# Tuning a minibinder against an Actinoalloteichus lactoylglutathione lyase family protein

A tryptophan, with its broad indole ring, sits among the strands that form this binding site, in the company of valines and charged side chains. The target is a lactoylglutathione lyase family protein from Actinoalloteichus, and its partner is a 69-residue minibinder. All structures and binding effects described here are computed predictions, and none is a measurement.

Target sequence: MARSSVFDRRVHDVSEVVSFVPYAHVRDLGRSTAFYQAVGLTSVESVERTGRTVWALLAAGSAMLMIAQADDLVDPHRQGVLFYLHVTDVVALRNRLTAAGLAPGPLSHPDHMPRGEFRLVDPDGYVLLIGQLSEAIDG

Starting binder: RRYRTDDFRFRRRNDDGTESTAPLLVRYSIESDGEVTIEIVGLRRVGITSRAFLLRILDIIAILIRQRQ

Predicted structure:
């Protein structure tokens, strides 16, 4: 018999994932920080080493990405990971990115993303797939 | 062994728009097998935060030291 925690249901005995945060190596931390800030993330933590920023945590609410300065370990043509982002207004973001001189791909409306999606490539070859969720699809 | 000492500085943007910083003087060595031994030689804490948060920053610093080949 479980000790008096019948309706506690042993939640504390189950190990669940609480967060999952990518750690991406970049060739120029300042350039990548500016890129992700244009996308809508904010640099909320950073580490300097001998006066140079070498790591940053970028965030928008609970959406998080770590970037770390790498010297010559990044091959932009061999990235095996892409990032899938959802935003509240995909058209407005695409327009803003275009106005900022970035090169977002064409807006498309596949069946699973009727409000639209587009691609954007970061300075190190990481592809961002950026789309807008329907508020009514939570089911 | 090959000991080095580096100045690290952690920065965090607080909810009220202010910035907390934690300068750290870090002594470390890299063994021949690539293992990194780290100790903090000079400590100042700025901005009260949980011990778990500080330990996360030390883990990040260890990763940054170790990612050099």
């Amino acid at each position: 018999m479980a000790r008096s925690s019948v309706f506690d249901r042993r939640v504390h005995d189950v190990s669940e994932v609480v967060s999952f945060v990518p750690y991406a190596h970049v060739r120029d931390l300042g350039r990548s920080t500016a890129f992700y800030q244009a996308v809508g993330l904010t640099s909320v933590e950073s580490v300097e080493r001998t006066g140079r920023t070498v790591w940053a945590l970028l965030a928008a609410g609970s959406a998080m990405l770590m970037i770390a300065q790498a010297d010559d370990l990044v091959d932009p043509h061999r990235q095996g990971v892409l990032f899938y982002l959802h935003v509240t207004d995909v058209v407005a973001l695409r327009n803003r990115l275009t106005a900022a001189g970035l090169a977002p791909g064409p807006l498309s409306h596949p069946d699973h993303m009727p409000r639209g999606e587009f691609r954007l490539v970061d300075p190190d070859g990481y592809v961002l797939l950026i789309g807008q969720l329907s508020e009514a699809i939570d089911g | 062994r090959r000991y080095r000492t580096d100045d690290f500085r952690f920065r965090r943007r607080n909810d009220d728009g202010t910035e907390s910083t934690a300068p750290l003087l870090v002594r470390y060595s890299i063994e021949s097998d690539g293992e990194v031994t780290i100790e903090i030689v000079g400590l100042r804490r700025v901005g009260i935060t949980s011990r778990a948060f500080l330990l996360r920053i030390l883990d990040i610093i260890a990763i940054l030291i170790r990612q050099r080949q």

Target residues are always identified as such; all others belong to the binder. At the start, the binder's first strand pairs, backbone to backbone, with the stretch from target Val44 to Thr50. Its helix lays Ile60 and Leu64 against the tryptophan, target Trp55, and Ile63 against target Tyr23. Each round alters the running best, initially this starting design, and is compared with it.

## Round 1: Asp7Pro + Gln67Glu

These changes are predicted to improve binding. On the first strand, Pro7 keeps the backbone hydrogen bond to target Thr50 and adds contact with its ring. On the helix, Glu67 still hydrogen-bonds to target His25 but trades a bond to the target Gln69 backbone for packing against target Tyr23. The added packing may outweigh Leu64's lost contact with target Val54. Both changes carry forward.

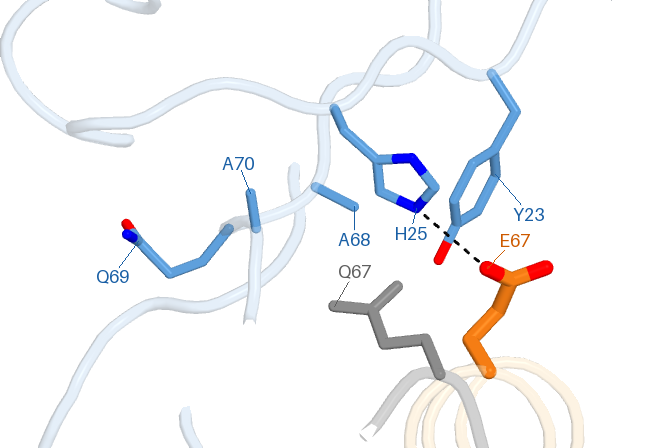
Gln67Glu near target Tyr23, His25 and Gln69, with the old side chain gray, the new one orange and target residues blue. Dashes in these pictures mark polar contacts in a single prediction; the discussion ignores those that don't recur across predictions.

## Round 2: Phe10Leu + Arg11Lys

This pair on the first strand brings a large predicted loss. Leu10 rests against target Glu45 as phenylalanine did, while Lys11 preserves the backbone bond to target Ser46 and the salt bridge to target Glu48. The contacts do not explain the drop.

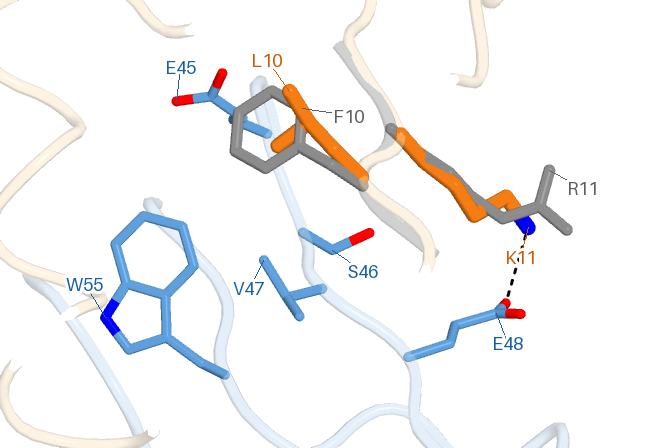
Phe10Leu and Arg11Lys beside target Glu45, Ser46 and Glu48.

## Round 3: Arg9Ser + Phe10Leu + Arg56Ile

Together these are predicted to impair binding severely. Ser9 keeps its backbone bond to target Glu48 but no longer lies against it, and Leu10 only grazes the target. On the helix, Ile56 gives up the salt bridge to target Glu45 and meets target Tyr23 and Trp55 as the binder shifts. Smaller side chains and a missing charge pair could both contribute.

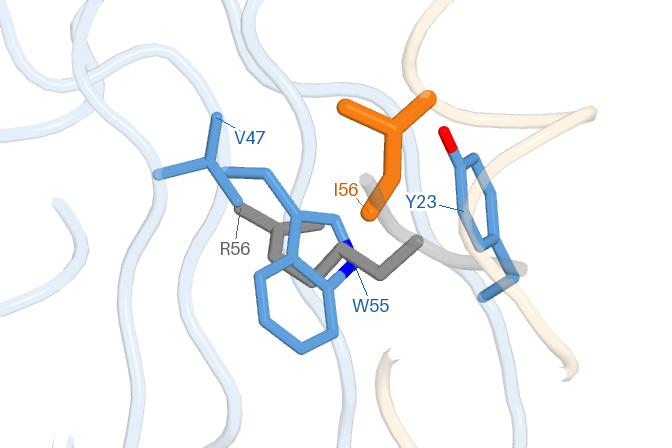
Arg56Ile near target Tyr23, Val47 and Trp55, with the old binder laid onto the new pose.

## Round 4: Phe10Tyr + Arg56Leu + Glu67Asp

The trio is predicted to diminish binding. Tyr10 adds a hydrogen bond to target Glu45, but Leu56 cannot keep the salt bridge there and settles against target Val47 and Trp55. In the shifted pose, Asp67 leaves target Tyr23 and His25 to pair with target Arg49. The new contacts apparently fail to repay those lost.

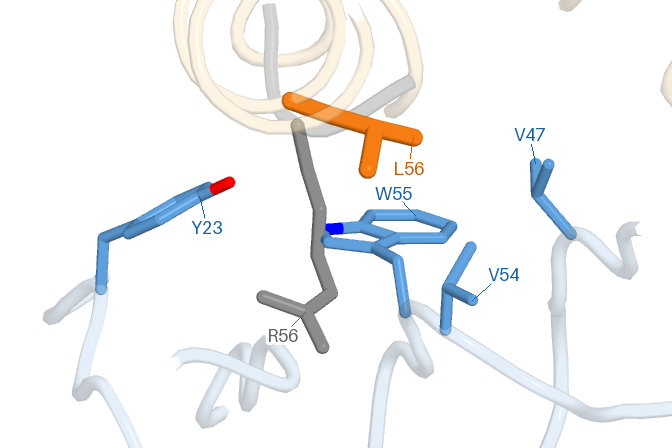
Arg56Leu near target Tyr23, Val47 and Trp55, with the old binder superposed on the new pose.

## Round 5: Arg56Met + Ile57Leu

These helix changes are predicted to destabilize the complex. Met56 exchanges the salt bridge to target Glu45 for contact with target Val47 and Trp55, and the binder moves again. Position 57 has no lasting contact before or after, which suggests that Arg56 helps hold the helix in place.

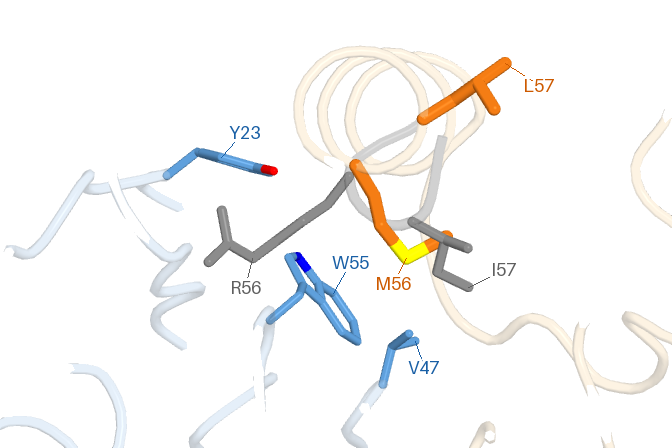
Arg56Met and Ile57Leu near target Tyr23, Val47 and Trp55, with the old binder laid onto the new pose.

## Round 6: Phe8Glu + Arg11Gln + Arg56Gly

The result is a large predicted loss, and the binder cannot be placed reliably. Gone are the Phe8 ring that covered target Val47 and Arg49, and the positive charges that paired with target Glu48 and Glu45. Glycine also tends to weaken helices, so several causes are plausible.

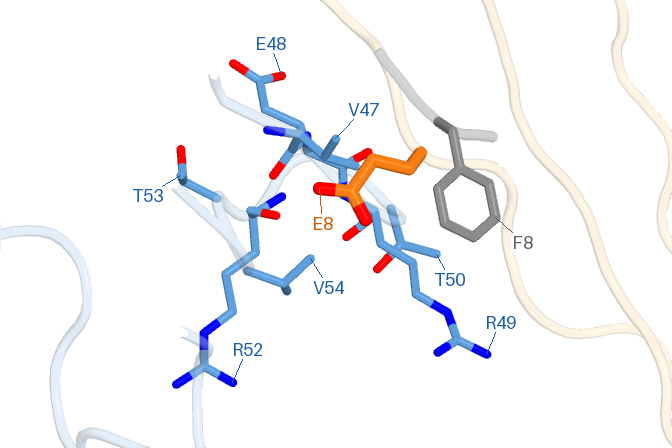
Phe8Glu near target Val47 and Arg49, with the variant laid onto the earlier pose.

## Round 7: Asp6Glu + Arg68Ser

This combination is predicted to boost binding. On the first strand, the longer Glu6 keeps the salt bridge to target Arg49 and also lies along its side chain. On the helix, Arg68 paired with target Asp71 and bonded to the target Gln69 backbone, but put positive charge close to target Arg49. Ser68 hydrogen-bonds to that arginine instead. Relief of repulsion and better packing may both help, and the pair joins the running best.

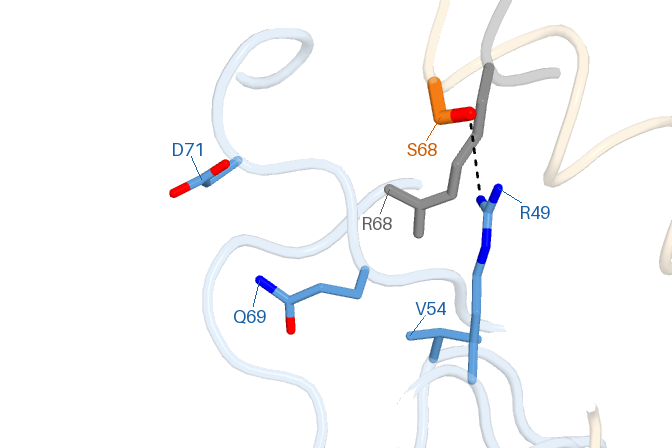
Arg68Ser among target Arg49, Gln69 and Asp71.

## Round 8: Arg11Lys + Thr18Ser + Pro23Asp

These changes give a predicted gain, and all are kept. Lys11 retains the backbone bond to target Ser46 and the salt bridge to target Glu48, with less packing. Positions 18 and 23, on the second strand, make no lasting target contact. Arg12 gains a salt bridge to target Glu45, a possible indirect benefit. Lysine at 11 also featured in round 2, so its effect seems to depend on context.

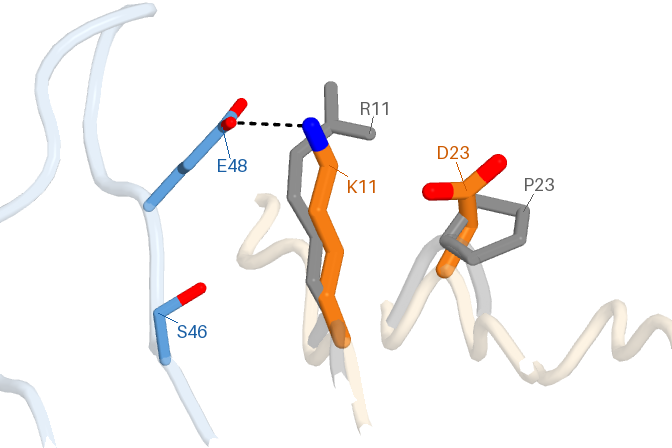
Arg11Lys and Pro23Asp, shown with target Ser46 and Glu48.

## Round 9: Arg13Leu + Leu64Pro

The pair is predicted to destabilize the complex greatly. Leu13, on the first strand, still holds target Val44 but loses target Thr42. Pro64 loses leucine's contact with target Trp55. Because proline lacks the amide hydrogen that a helix relies on, it is the likelier cause.

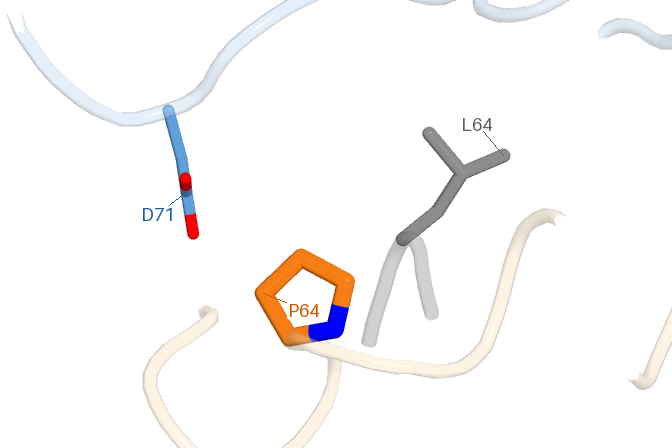
Leu64Pro and target Asp71, with the old binder laid onto the new pose.

## Round 10: Glu6Ala + Phe8Met + Phe10Met

These strand changes are predicted to diminish binding sharply, leaving no trustworthy pose. Alanine cannot form the salt bridge to target Arg49, and flexible methionines replace the rings that rested on target Arg49 and Glu45. Weakening both supports for that arginine together may be especially costly.

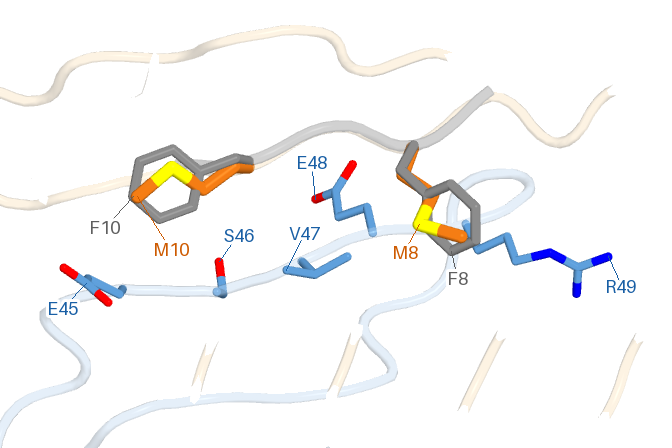
Phe8Met and Phe10Met along target Glu45 to Arg49.

## Round 11: Ile57Met + Ile61His

A large predicted loss follows. Both helix isoleucines only brushed target Val47, with Ile57 also skimming target Glu45 and Trp55. Met57 just grazes the tryptophan, and His61 makes no lasting contact. Farther along, Ile63 loses its packing on target Tyr23 and Glu67 its hydrogen bond there, so the isoleucines may help seat the helix.

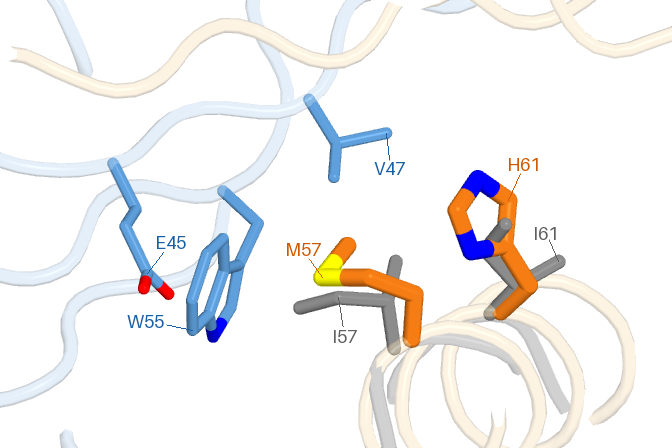
Ile57Met and Ile61His near target Glu45, Val47 and Trp55.

## Round 12: Arg56Met + Leu64Lys

These changes are predicted to impair binding. Met56 loses the salt bridge to target Glu45 without a substitute. Lys64 leaves target Trp55 to touch target Val54, bond to the target Gln69 backbone and pair with target Asp71. Glu67 also ends up near that aspartate, and the repulsion may add to the cost.

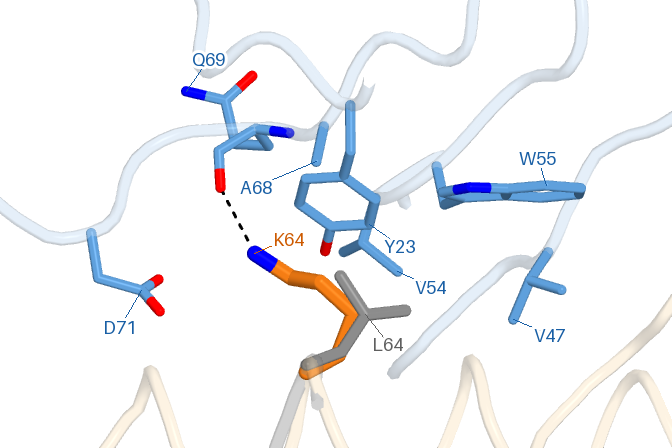
Leu64Lys among target Val54, Trp55, Gln69 and Asp71.

## Round 13: Phe10Arg + Ser68His

The outcome is a predicted loss. Arg10 replaces ring packing on target Glu45 with a salt bridge, perhaps a redundant one, since Arg12 and Arg56 already pair there. His68 swaps serine's bond to target Arg49 for one to the target Gln69 backbone.

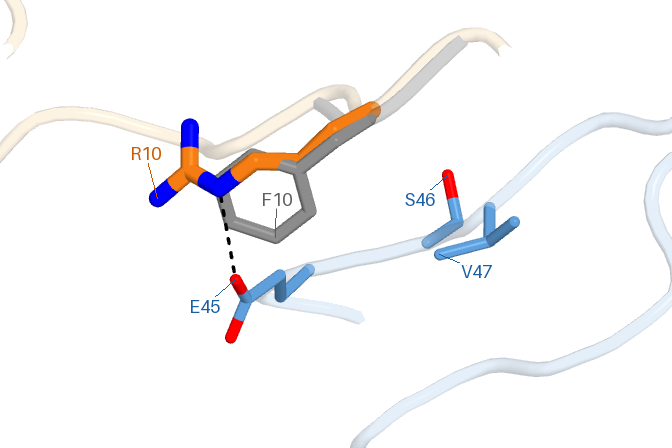
Phe10Arg beside target Glu45, Ser46 and Val47.

## Round 14: Phe10Leu + Ile65Ala

Predicted binding is about the same, so the running best stands. Leu10 slips off target Glu45, and Arg12 loses its salt bridge there. Helix position 65 only skims target Arg49 either way. New contacts from Phe8 to target Val47 and from the Leu64 backbone to target Arg49 may compensate.

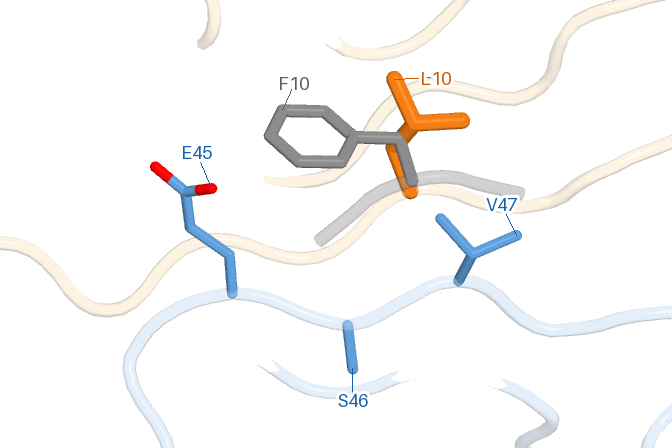
Phe10Leu next to target Glu45, Ser46 and Val47.

## Round 15: Tyr3Pro + Arg13Leu + Val46Lys

This set leaves predicted binding essentially level and is not kept. Loop position 3 and third-strand position 46 make no lasting target contact. Leu13 again loses target Thr42 while keeping its backbone bond and packing with target Val44. Its tolerance here points further toward Pro64 as the trouble in round 9.

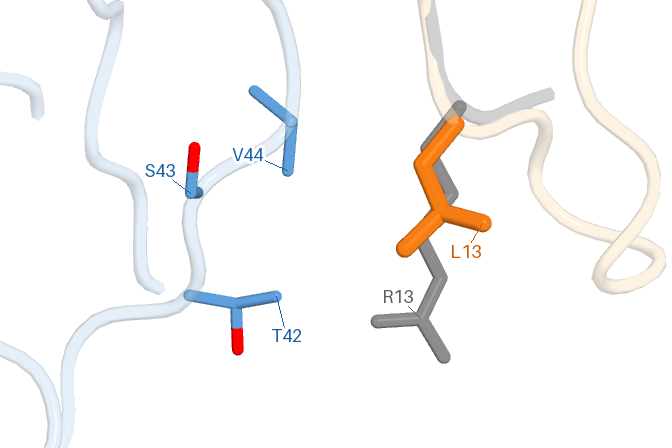
Arg13Leu beside target Thr42, Ser43 and Val44.

## Round 16: Glu6Pro + Ile60Phe

The pair is predicted to impair binding heavily, and no dependable pose emerges. Pro6 removes the charge facing target Arg49, while Phe60 puts a bulkier ring where isoleucine met target Trp55. Either could be responsible.

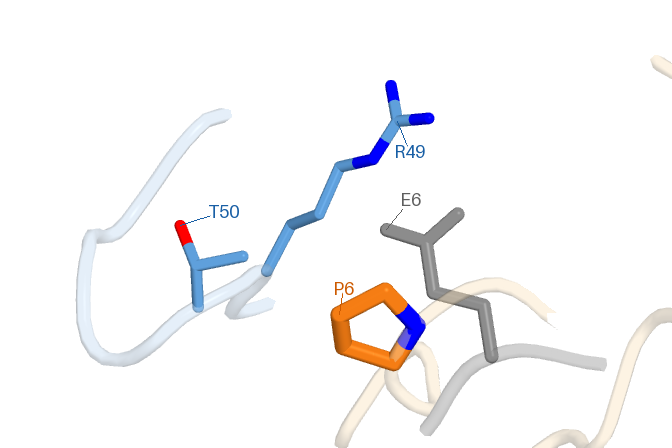
Glu6Pro near target Arg49 and Thr50, with the variant superposed on the earlier pose.

## Round 17: Phe8Tyr + Glu67Leu

These changes are predicted to diminish binding. Tyr8 still covers target Arg49 and also reaches target Val47. Leu67 touches target Tyr23 but cannot make glutamate's hydrogen bonds to it or to target His25, and Ser68 loses its bond to target Arg49. The missing polar contacts are the likelier explanation.

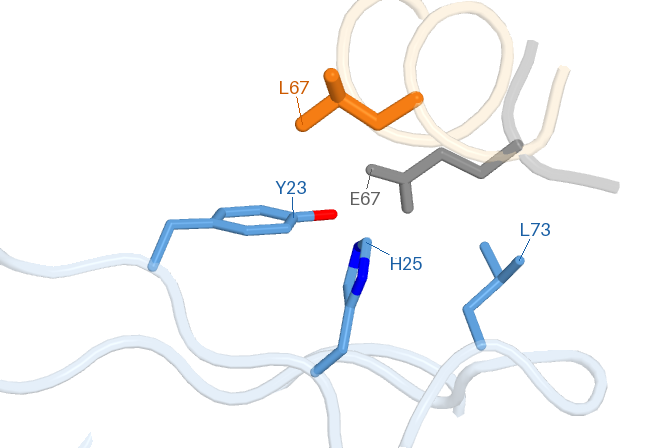
Glu67Leu near target Tyr23, His25 and Leu73.

## Round 18: Arg13Asn + Phe53Ile + Glu67Arg

Predicted binding hardly moves, and the running best stays. Asn13 loses packing but keeps the backbone bond to target Val44 and adds a bond to the target Ser43 backbone. Helix position 53 loses only a faint touch on target Glu45. Arg67 leaves target Tyr23, yet still bonds to target His25 and pairs with target Asp72, suggesting that hydrogen bonding matters more here than the sign of the charge.

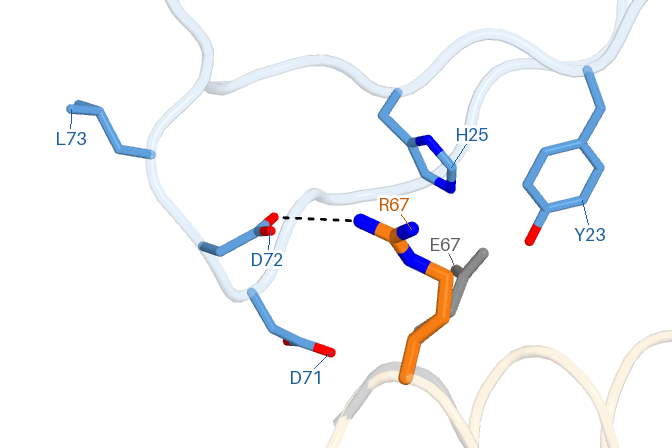
Glu67Arg among target Tyr23, His25 and Asp72.

## What this target wants from a binder

The best design comes from round 8 and carries Asp6Glu + Asp7Pro + Arg11Lys + Thr18Ser + Pro23Asp + Gln67Glu + Arg68Ser. It is predicted to bind far better than the start, with a confidently modelled interface.

Final binder: RRYRTEPFRFKRRNDDGSESTADLLVRYSIESDGEVTIEIVGLRRVGITSRAFLLRILDIIAILIRESQ

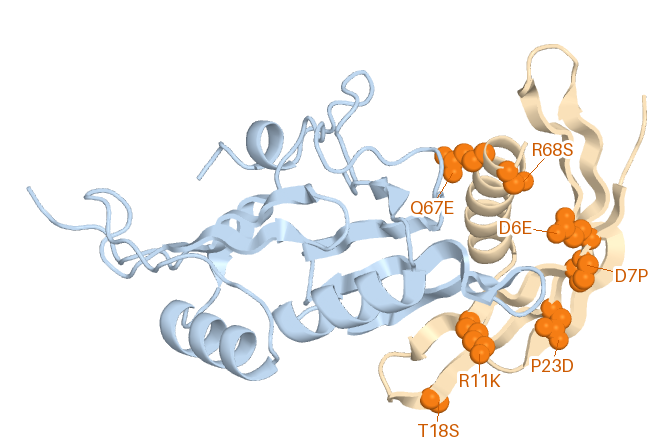
The final complex, with the target pale blue, the binder pale orange and side chains that differ from the start as orange spheres.

Every round combines changes, so individual preferences are inferences. The predictions favor a strand that pairs with target Val44 to Glu48 through the backbone at positions 9, 11 and 13, with position 13 accepting varied side chains. They also favor matched charges: Lys11 for target Glu48, and Arg12 and Arg56 for target Glu45, where Phe10 remains the safest packing partner. Target Arg49 is best served by an acid at 6, a ring at 8 and a small polar residue at 68.

On the helix, the predictions favor aliphatic side chains at 60 and 64 against target Trp55 and at 63 against target Tyr23, backed by isoleucines at 57 and 61. Position 67 suits a long polar side chain that hydrogen-bonds to target His25. They argue against positive charge beside target Arg49, proline or lysine at 64, and removing the charge at 6 or 56, since every variant lacking either shows a predicted loss.